The target is a MoaF-like domain-containing protein from Actinomycetes.

Target sequence: MTGNGFAPPPQNDKIGGPSTTELAGTVIEYTYSTGNRYRMEFDPQTLTFHLLEGSAPPHTVTLPYRARLIRCELYLVTWIVKPGIHVTLLVDLAERLVHVSAMMPPNQWEFFDLGHISVVQLPEESHL

Starting minibinder sequence: SLSEALRRSGVFPPAALFAFLKKKGMSLEEYQELRASGSEEEKEKFYKELAKFKEETLEEFDQ

All structures and binding outcomes described here come from computation, and none has been measured.

## Mutant 1: p.Arg8Met

Each mutant is compared with its parent sequence, the best design so far. Binder Arg8, in helix 1, rests against target Val61. Placed in the parent, p.Arg8Met shifts predicted binding very unfavorably. No reliable pose emerges, and the substitution is dropped. Methionine could plausibly cover a valine too, so the missing polar tip may be the problem.

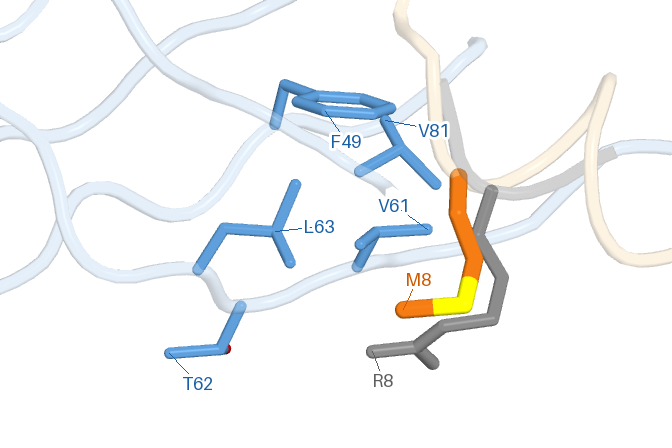
p.Arg8Met near target Phe49, Val61 and Val81, with the old side chain gray, the new one orange and target residues blue. Each close-up shows one of several predicted models, with close polar atoms joined by dashes; some don't hold up in repeat predictions, and the text doesn't count them.

## Mutant 2: p.Gly10Met

Binder Gly10, in the loop after helix 1, forms a backbone hydrogen bond with target Tyr38. The prediction for p.Gly10Met is sharply reduced binding, and the parent stays. The complex cannot be modelled with confidence. Glycine permits tight turns and close approaches, either of which a long side chain might spoil.

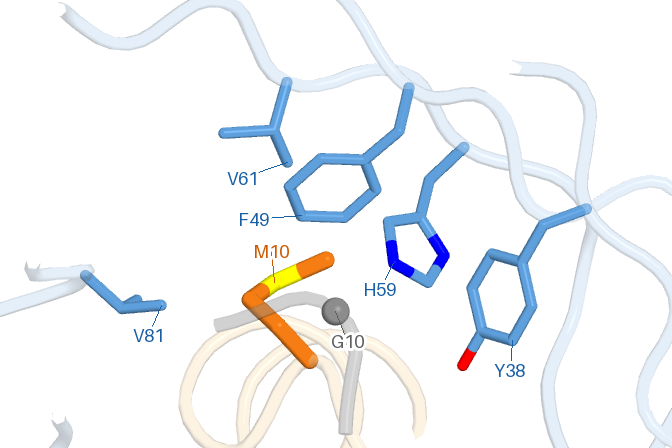
p.Gly10Met near target Tyr38, Phe49 and His59.

## Mutant 3: p.Pro14Lys

Binder Pro14, in helix 2, lies against target Thr34, Asn36 and Phe111. The computed effect of p.Pro14Lys is a strongly destabilized complex, so it is discarded. There is no trustworthy pose to inspect, but lysine may be too long for this site, and its charge costly to bury.

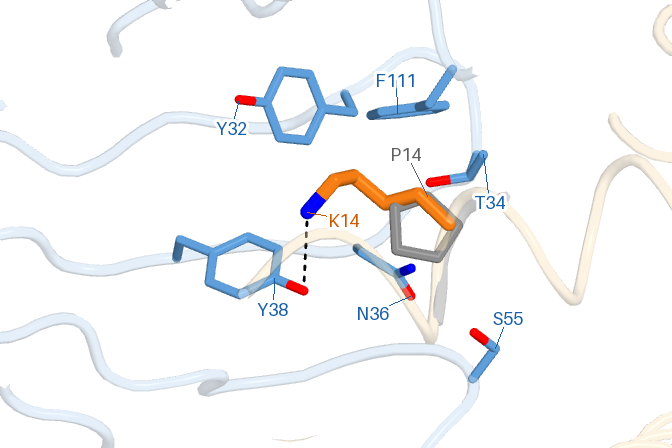
p.Pro14Lys among target Thr34, Asn36, Tyr38 and Phe111.

## Mutant 4: p.Phe18Tyr and p.Phe61Leu

Binder Phe18, in helix 2, touches target Thr34, Phe111 and Asp113, while binder Phe61, in helix 4, meets target Pro106 and Trp109. The double mutant is expected to bind about as well as the parent sequence, which is retained.

Tyr18 keeps the ring's contacts and adds hydrogen bonds to target Ser33 and Asp113. Leu61 touches target Pro105 and Pro106 but leaves Trp109, and the salt bridge from binder Arg35 to target Glu53 disappears. Gains and losses may cancel, although neither substitution is tested alone.

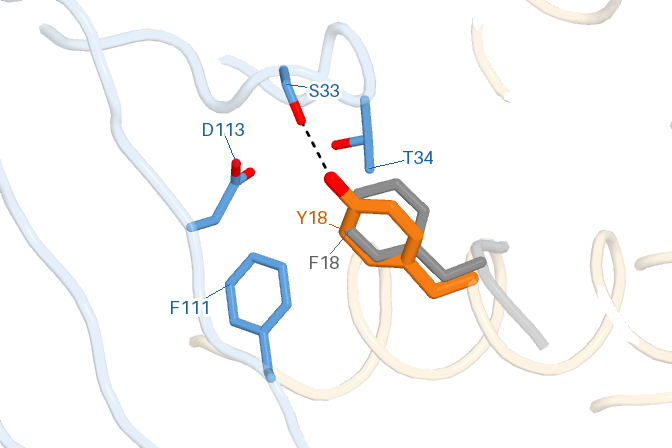
p.Phe18Tyr beside target Ser33, Thr34, Phe111 and Asp113.

## Mutant 5: p.Ser9Phe

Binder loop residue Ser9 makes a backbone hydrogen bond with target Trp79. The modelled effect of p.Ser9Phe on binding is highly unfavorable, and it is not kept. No convincing pose is found. A backbone bond requires close approach, which a bulky ring could obstruct.

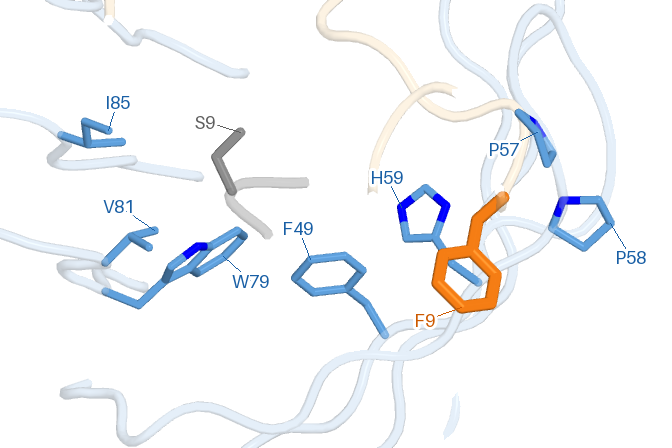
p.Ser9Phe laid onto the parent's pose, near target Phe49, Trp79, Val81 and Ile85.

## Mutant 6: p.Phe61Pro

Binder Phe61 sits against target Pro106 and Trp109. Introducing p.Phe61Pro moves predicted binding far in the unfavorable direction, so phenylalanine stays. The binder's placement becomes uncertain. Since leucine is tolerated here alongside p.Phe18Tyr, losing the aromatic ring seems an insufficient explanation. Proline has less reach and no backbone NH, and may disrupt the end of helix 4.

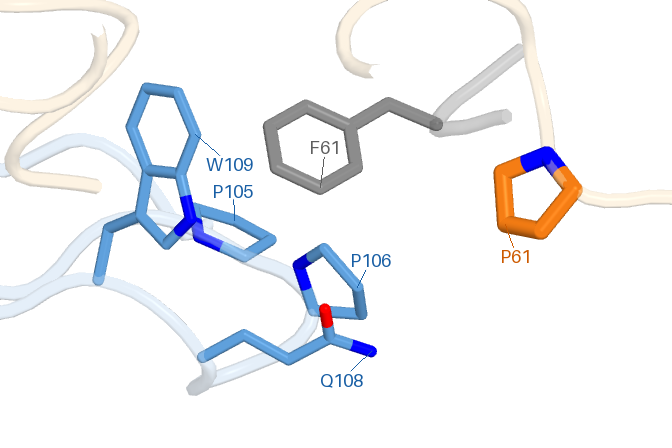
p.Phe61Pro laid onto the parent's pose, near target Pro105, Pro106 and Trp109.

## Mutant 7: p.Leu6Met and p.Pro13Glu

Binder Leu6, in helix 1, contacts target Ile85 and Met104. Binder Pro13, in helix 2, touches target Leu51 and Ala56 and has a backbone hydrogen bond with Ser55. The prediction for the pair is enhanced binding, and this mutant becomes the parent sequence.

Met6 keeps leucine's hydrophobic partners, while Glu13 lies against target Ala56 and His59. Binder Tyr47 gains contact with target Ser55, though several interactions lapse, including the bond from binder Gly10 to target Tyr38. More flexible side chains may fit better, but the credit cannot be divided between them.

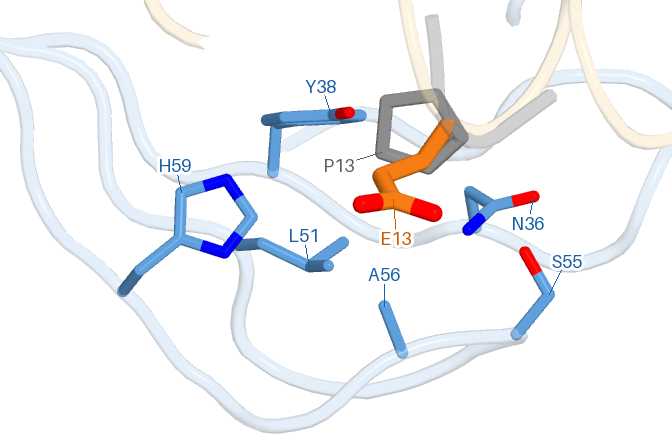
p.Pro13Glu near target Leu51, Ser55, Ala56 and His59.

## Mutant 8: p.Pro14Asn

In the new parent, binder Pro14 is surrounded by target Tyr32, Thr34, Tyr38 and Phe111. In the model, p.Pro14Asn stabilizes the complex, and it is carried forward.

Asn14 hydrogen-bonds to target Thr34, Asn36 and Tyr38 while still touching Phe111. Its short amide can both donate and accept hydrogen bonds, so it probably satisfies polar groups that proline only covers, without lysine's length or positive charge.

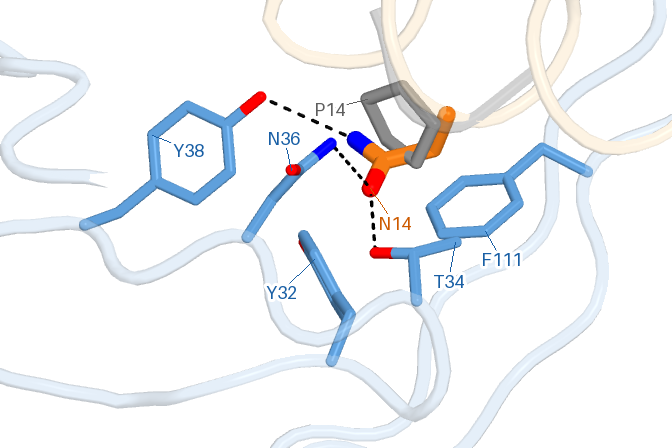
p.Pro14Asn among target Tyr32, Thr34, Asn36, Tyr38 and Phe111.

## Mutant 9: p.Leu2Glu and p.Tyr31Phe

Binder Leu2, in helix 1, contacts target Pro105, and binder Tyr31, in helix 3, only grazes target Thr34 and Ser55. This mutant is predicted to bind less tightly than the parent sequence, and both substitutions are dropped.

Glu2 trades Pro105 for a salt bridge with target Lys82, and Phe31 rests on target Thr34. Salt bridges exposed to water often contribute little, so this one may not repay the loss of leucine. The missing tyrosine hydroxyl could equally be responsible.

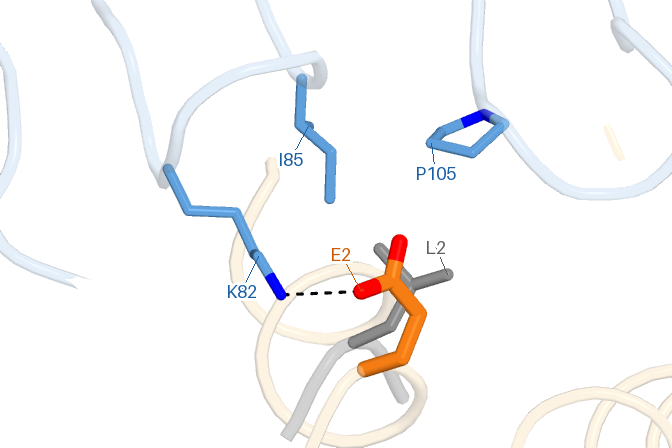
p.Leu2Glu near target Lys82, Ile85 and Pro105.

## Mutant 10: p.Asn14Asp and p.Tyr47Phe

Binder Asn14 hydrogen-bonds to target Thr34, Asn36 and Tyr38, and binder Tyr47, in helix 4, touches target Ser55. The computed effect of the pair on binding is essentially nil, so the parent stands.

Asp14 bonds to the same partners, and Phe47 stays on Ser55. Unless the substitutions offset each other, position 14 seems to accept a short polar group whether neutral or acidic, and the hydroxyl at 47 seems dispensable.

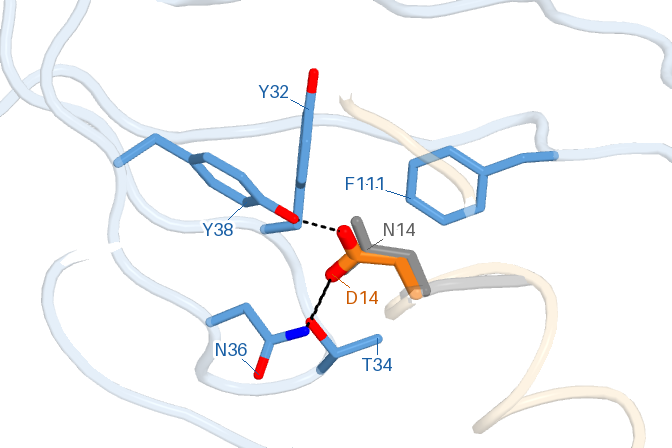
p.Asn14Asp among target Thr34, Asn36, Tyr38 and Phe111.

## Mutant 11: p.Asn14Leu

Binder Asn14 combines its bonds to target Thr34, Asn36 and Tyr38 with packing against Phe111. In the parent sequence, p.Asn14Leu causes a large unfavorable shift in predicted binding and is rejected.

Leu14 touches all of these and target Tyr32, but forms no hydrogen bonds. Because leucine resembles asparagine in shape, the likely cost is burying the target's polar groups without partners. Compact proline is tolerated earlier, though asparagine improves on it.

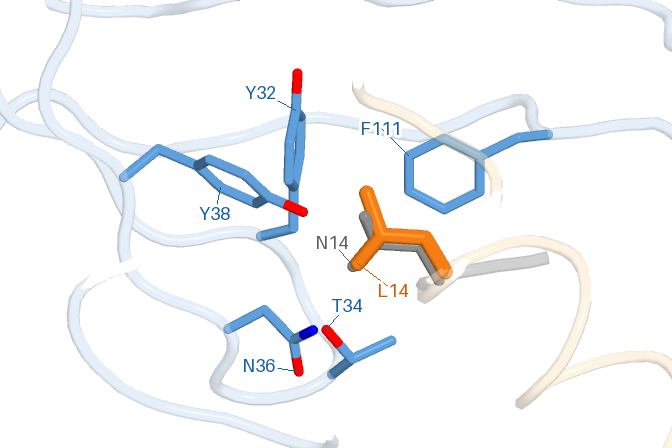
p.Asn14Leu among target Tyr32, Thr34, Asn36, Tyr38 and Phe111.

## Mutant 12: p.Ser9Ile

Binder Ser9 meets target Trp79 through a backbone hydrogen bond. For p.Ser9Ile, the prediction is reduced binding, and serine stays.

Ile9 preserves the bond and adds contacts with target Val81, Ile85, His86, Val87 and Met104, while binder Gly10 regains its bond to target Tyr38. However, binder Leu2 loses target Pro105, and binder Val11 loses target Ala102. Together with the phenylalanine result, this suggests that bulk here disturbs neighboring packing, however attractive the added contacts look.

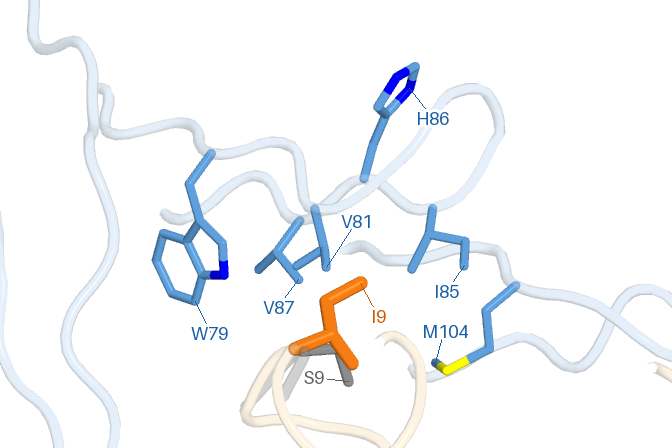
p.Ser9Ile near target Trp79, Val81, Ile85, Val87 and Met104.

## Mutant 13: p.Ala16Ile

Binder Ala16, in helix 2, lies against target Trp109. By computation, p.Ala16Ile makes the complex more stable, and it joins the parent sequence.

Ile16 has the same partner, and its larger hydrophobic surface probably covers the indole ring more fully. Nearby packing rearranges: binder Phe61 regains contact with Trp109 as binder Phe53 loses it, and binder Leu2 leaves target Pro105.

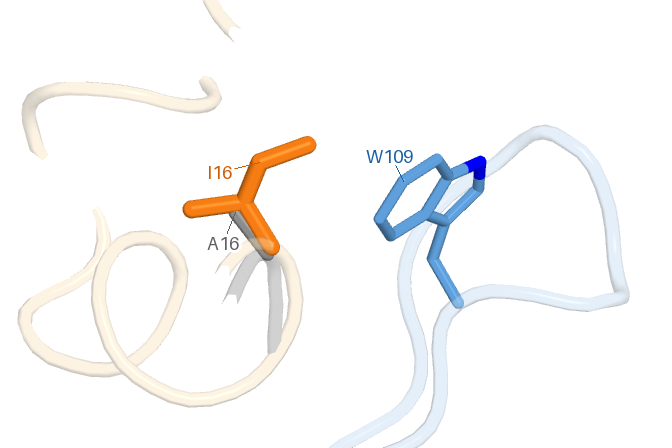
p.Ala16Ile against target Trp109.

## Mutant 14: p.Met6Pro and p.Val11Ser

Binder Met6 now touches target Ile85, Met104 and Trp109, while binder loop residue Val11 nestles among target Val87, Ala102, Met104 and Phe111. The double mutant is expected to bind far less tightly than the parent sequence and is discarded.

The model offers no dependable pose. Proline could break helix 1, and serine puts a hydroxyl into a hydrophobic patch. Either might suffice to explain the result.

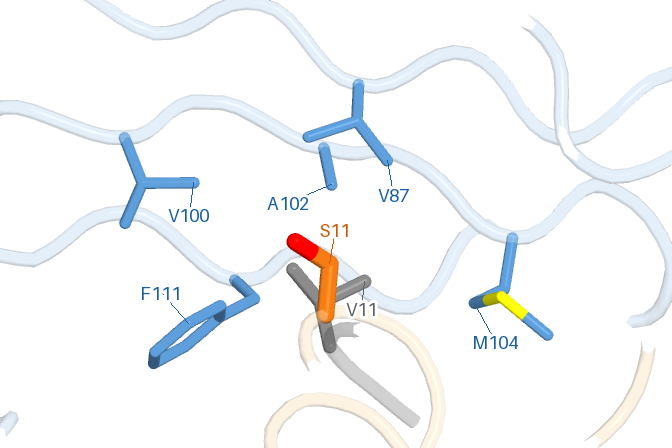
p.Val11Ser among target Val87, Ala102, Met104 and Phe111.

## Mutant 15: p.Arg8Gln

Binder Arg8 still rests on target Val61. The predicted effect of p.Arg8Gln on binding is negligible, and arginine is retained.

Gln8 maintains the contact, so a positive charge appears unnecessary. Arginine and glutamine share a polar tip that methionine lacks, which may explain the contrast, although methionine is tested in an earlier parent.

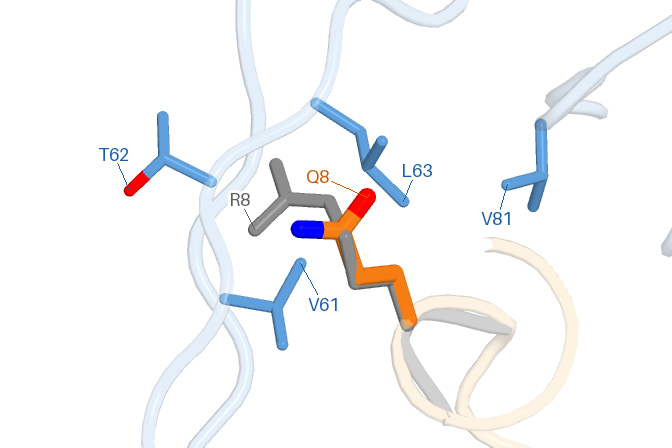
p.Arg8Gln near target Val61, Thr62, Leu63 and Val81.

## Mutant 16: p.Lys54Met

Binder Lys54, in helix 4, now only brushes target Ala56. Placed in the parent sequence, p.Lys54Met shifts predicted binding favorably and is adopted.

Met54 is just as distant, so its own contacts do not explain the gain. Instead, binder Glu13 leaves target His59, settles against target Tyr38 and Leu51, and hydrogen-bonds to Tyr38. Removing the lysine's charge may free the glutamate to make this move.

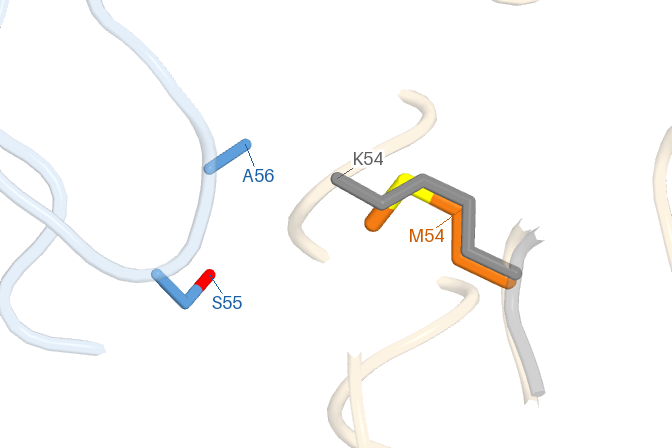
p.Lys54Met near target Ser55 and Ala56.

## Mutant 17: p.Glu13Pro

Binder Glu13 touches target Leu51 and hydrogen-bonds to target Tyr38, and p.Glu13Pro restores the starting residue. The prediction is greatly reduced binding, so glutamate stays.

Pro13 contacts target Leu51 and Ala56 but loses Tyr38, and the pose shifts. Binder Ala5 leaves target Lys82, and binder Met6 leaves target Ile85 and Met104, as helix 1 moves toward target Pro57, Pro58 and His59. Glutamate therefore seems to help position this version of the binder, even though the starting design holds a pose with proline.

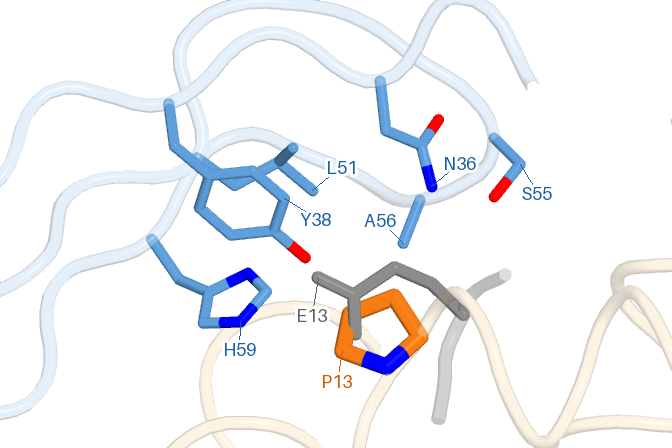
p.Glu13Pro near target Tyr38, Leu51, Ala56 and His59.

## The resulting design

The best design overall is mutant 16, carrying p.Leu6Met, p.Pro13Glu, p.Pro14Asn, p.Ala16Ile and p.Lys54Met. It is predicted to bind far better than the starting design, with a confidently modelled interface.

Final sequence: SLSEAMRRSGVFENAILFAFLKKKGMSLEEYQELRASGSEEEKEKFYKELAKFMEETLEEFDQ

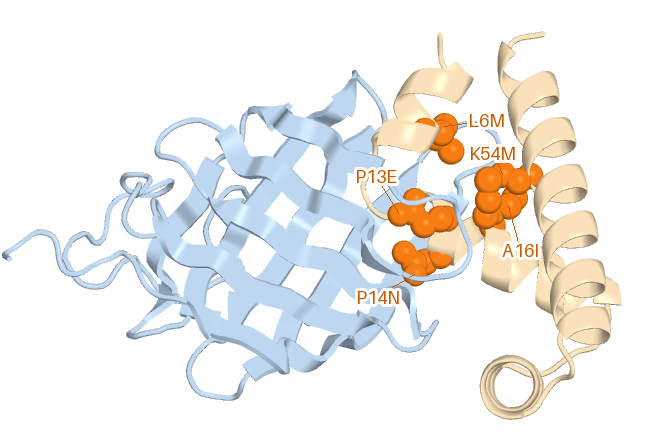
The whole final complex, with the target pale blue, the binder pale orange and side chains that differ from the start as orange spheres.

## What this target wants from a binder

The predictions favor hydrophobic packing beside a compact polar site. Binder Met6 and Val11 cover the target surface formed by Ile85, Val87, Ala102, Met104 and Phe111. Target Trp109 is surrounded by binder Met6, Ile16, Ala19, Thr57 and Phe61, with isoleucine preferred to alanine at 16.

At the polar site, the models favor a short hydrogen-bonding side chain at binder position 14, facing target Thr34, Asn36 and Tyr38. Asparagine fits, aspartate appears comparable, and leucine and lysine fare poorly. Binder Glu13 supplies a further bond to Tyr38, apparently helped by methionine in place of lysine at 54.

The predictions also favor keeping binder Ser9 and Gly10 small, with their backbone bonds to target Trp79 and Tyr38, and keeping a polar tip at binder position 8. They disfavor bulky loop residues, proline at binder position 61 or restored at 13, and proline at 6 combined with serine at 11. Extra contacts or a new salt bridge do not by themselves ensure better predicted binding, so each substitution is best judged by what happens across the whole interface.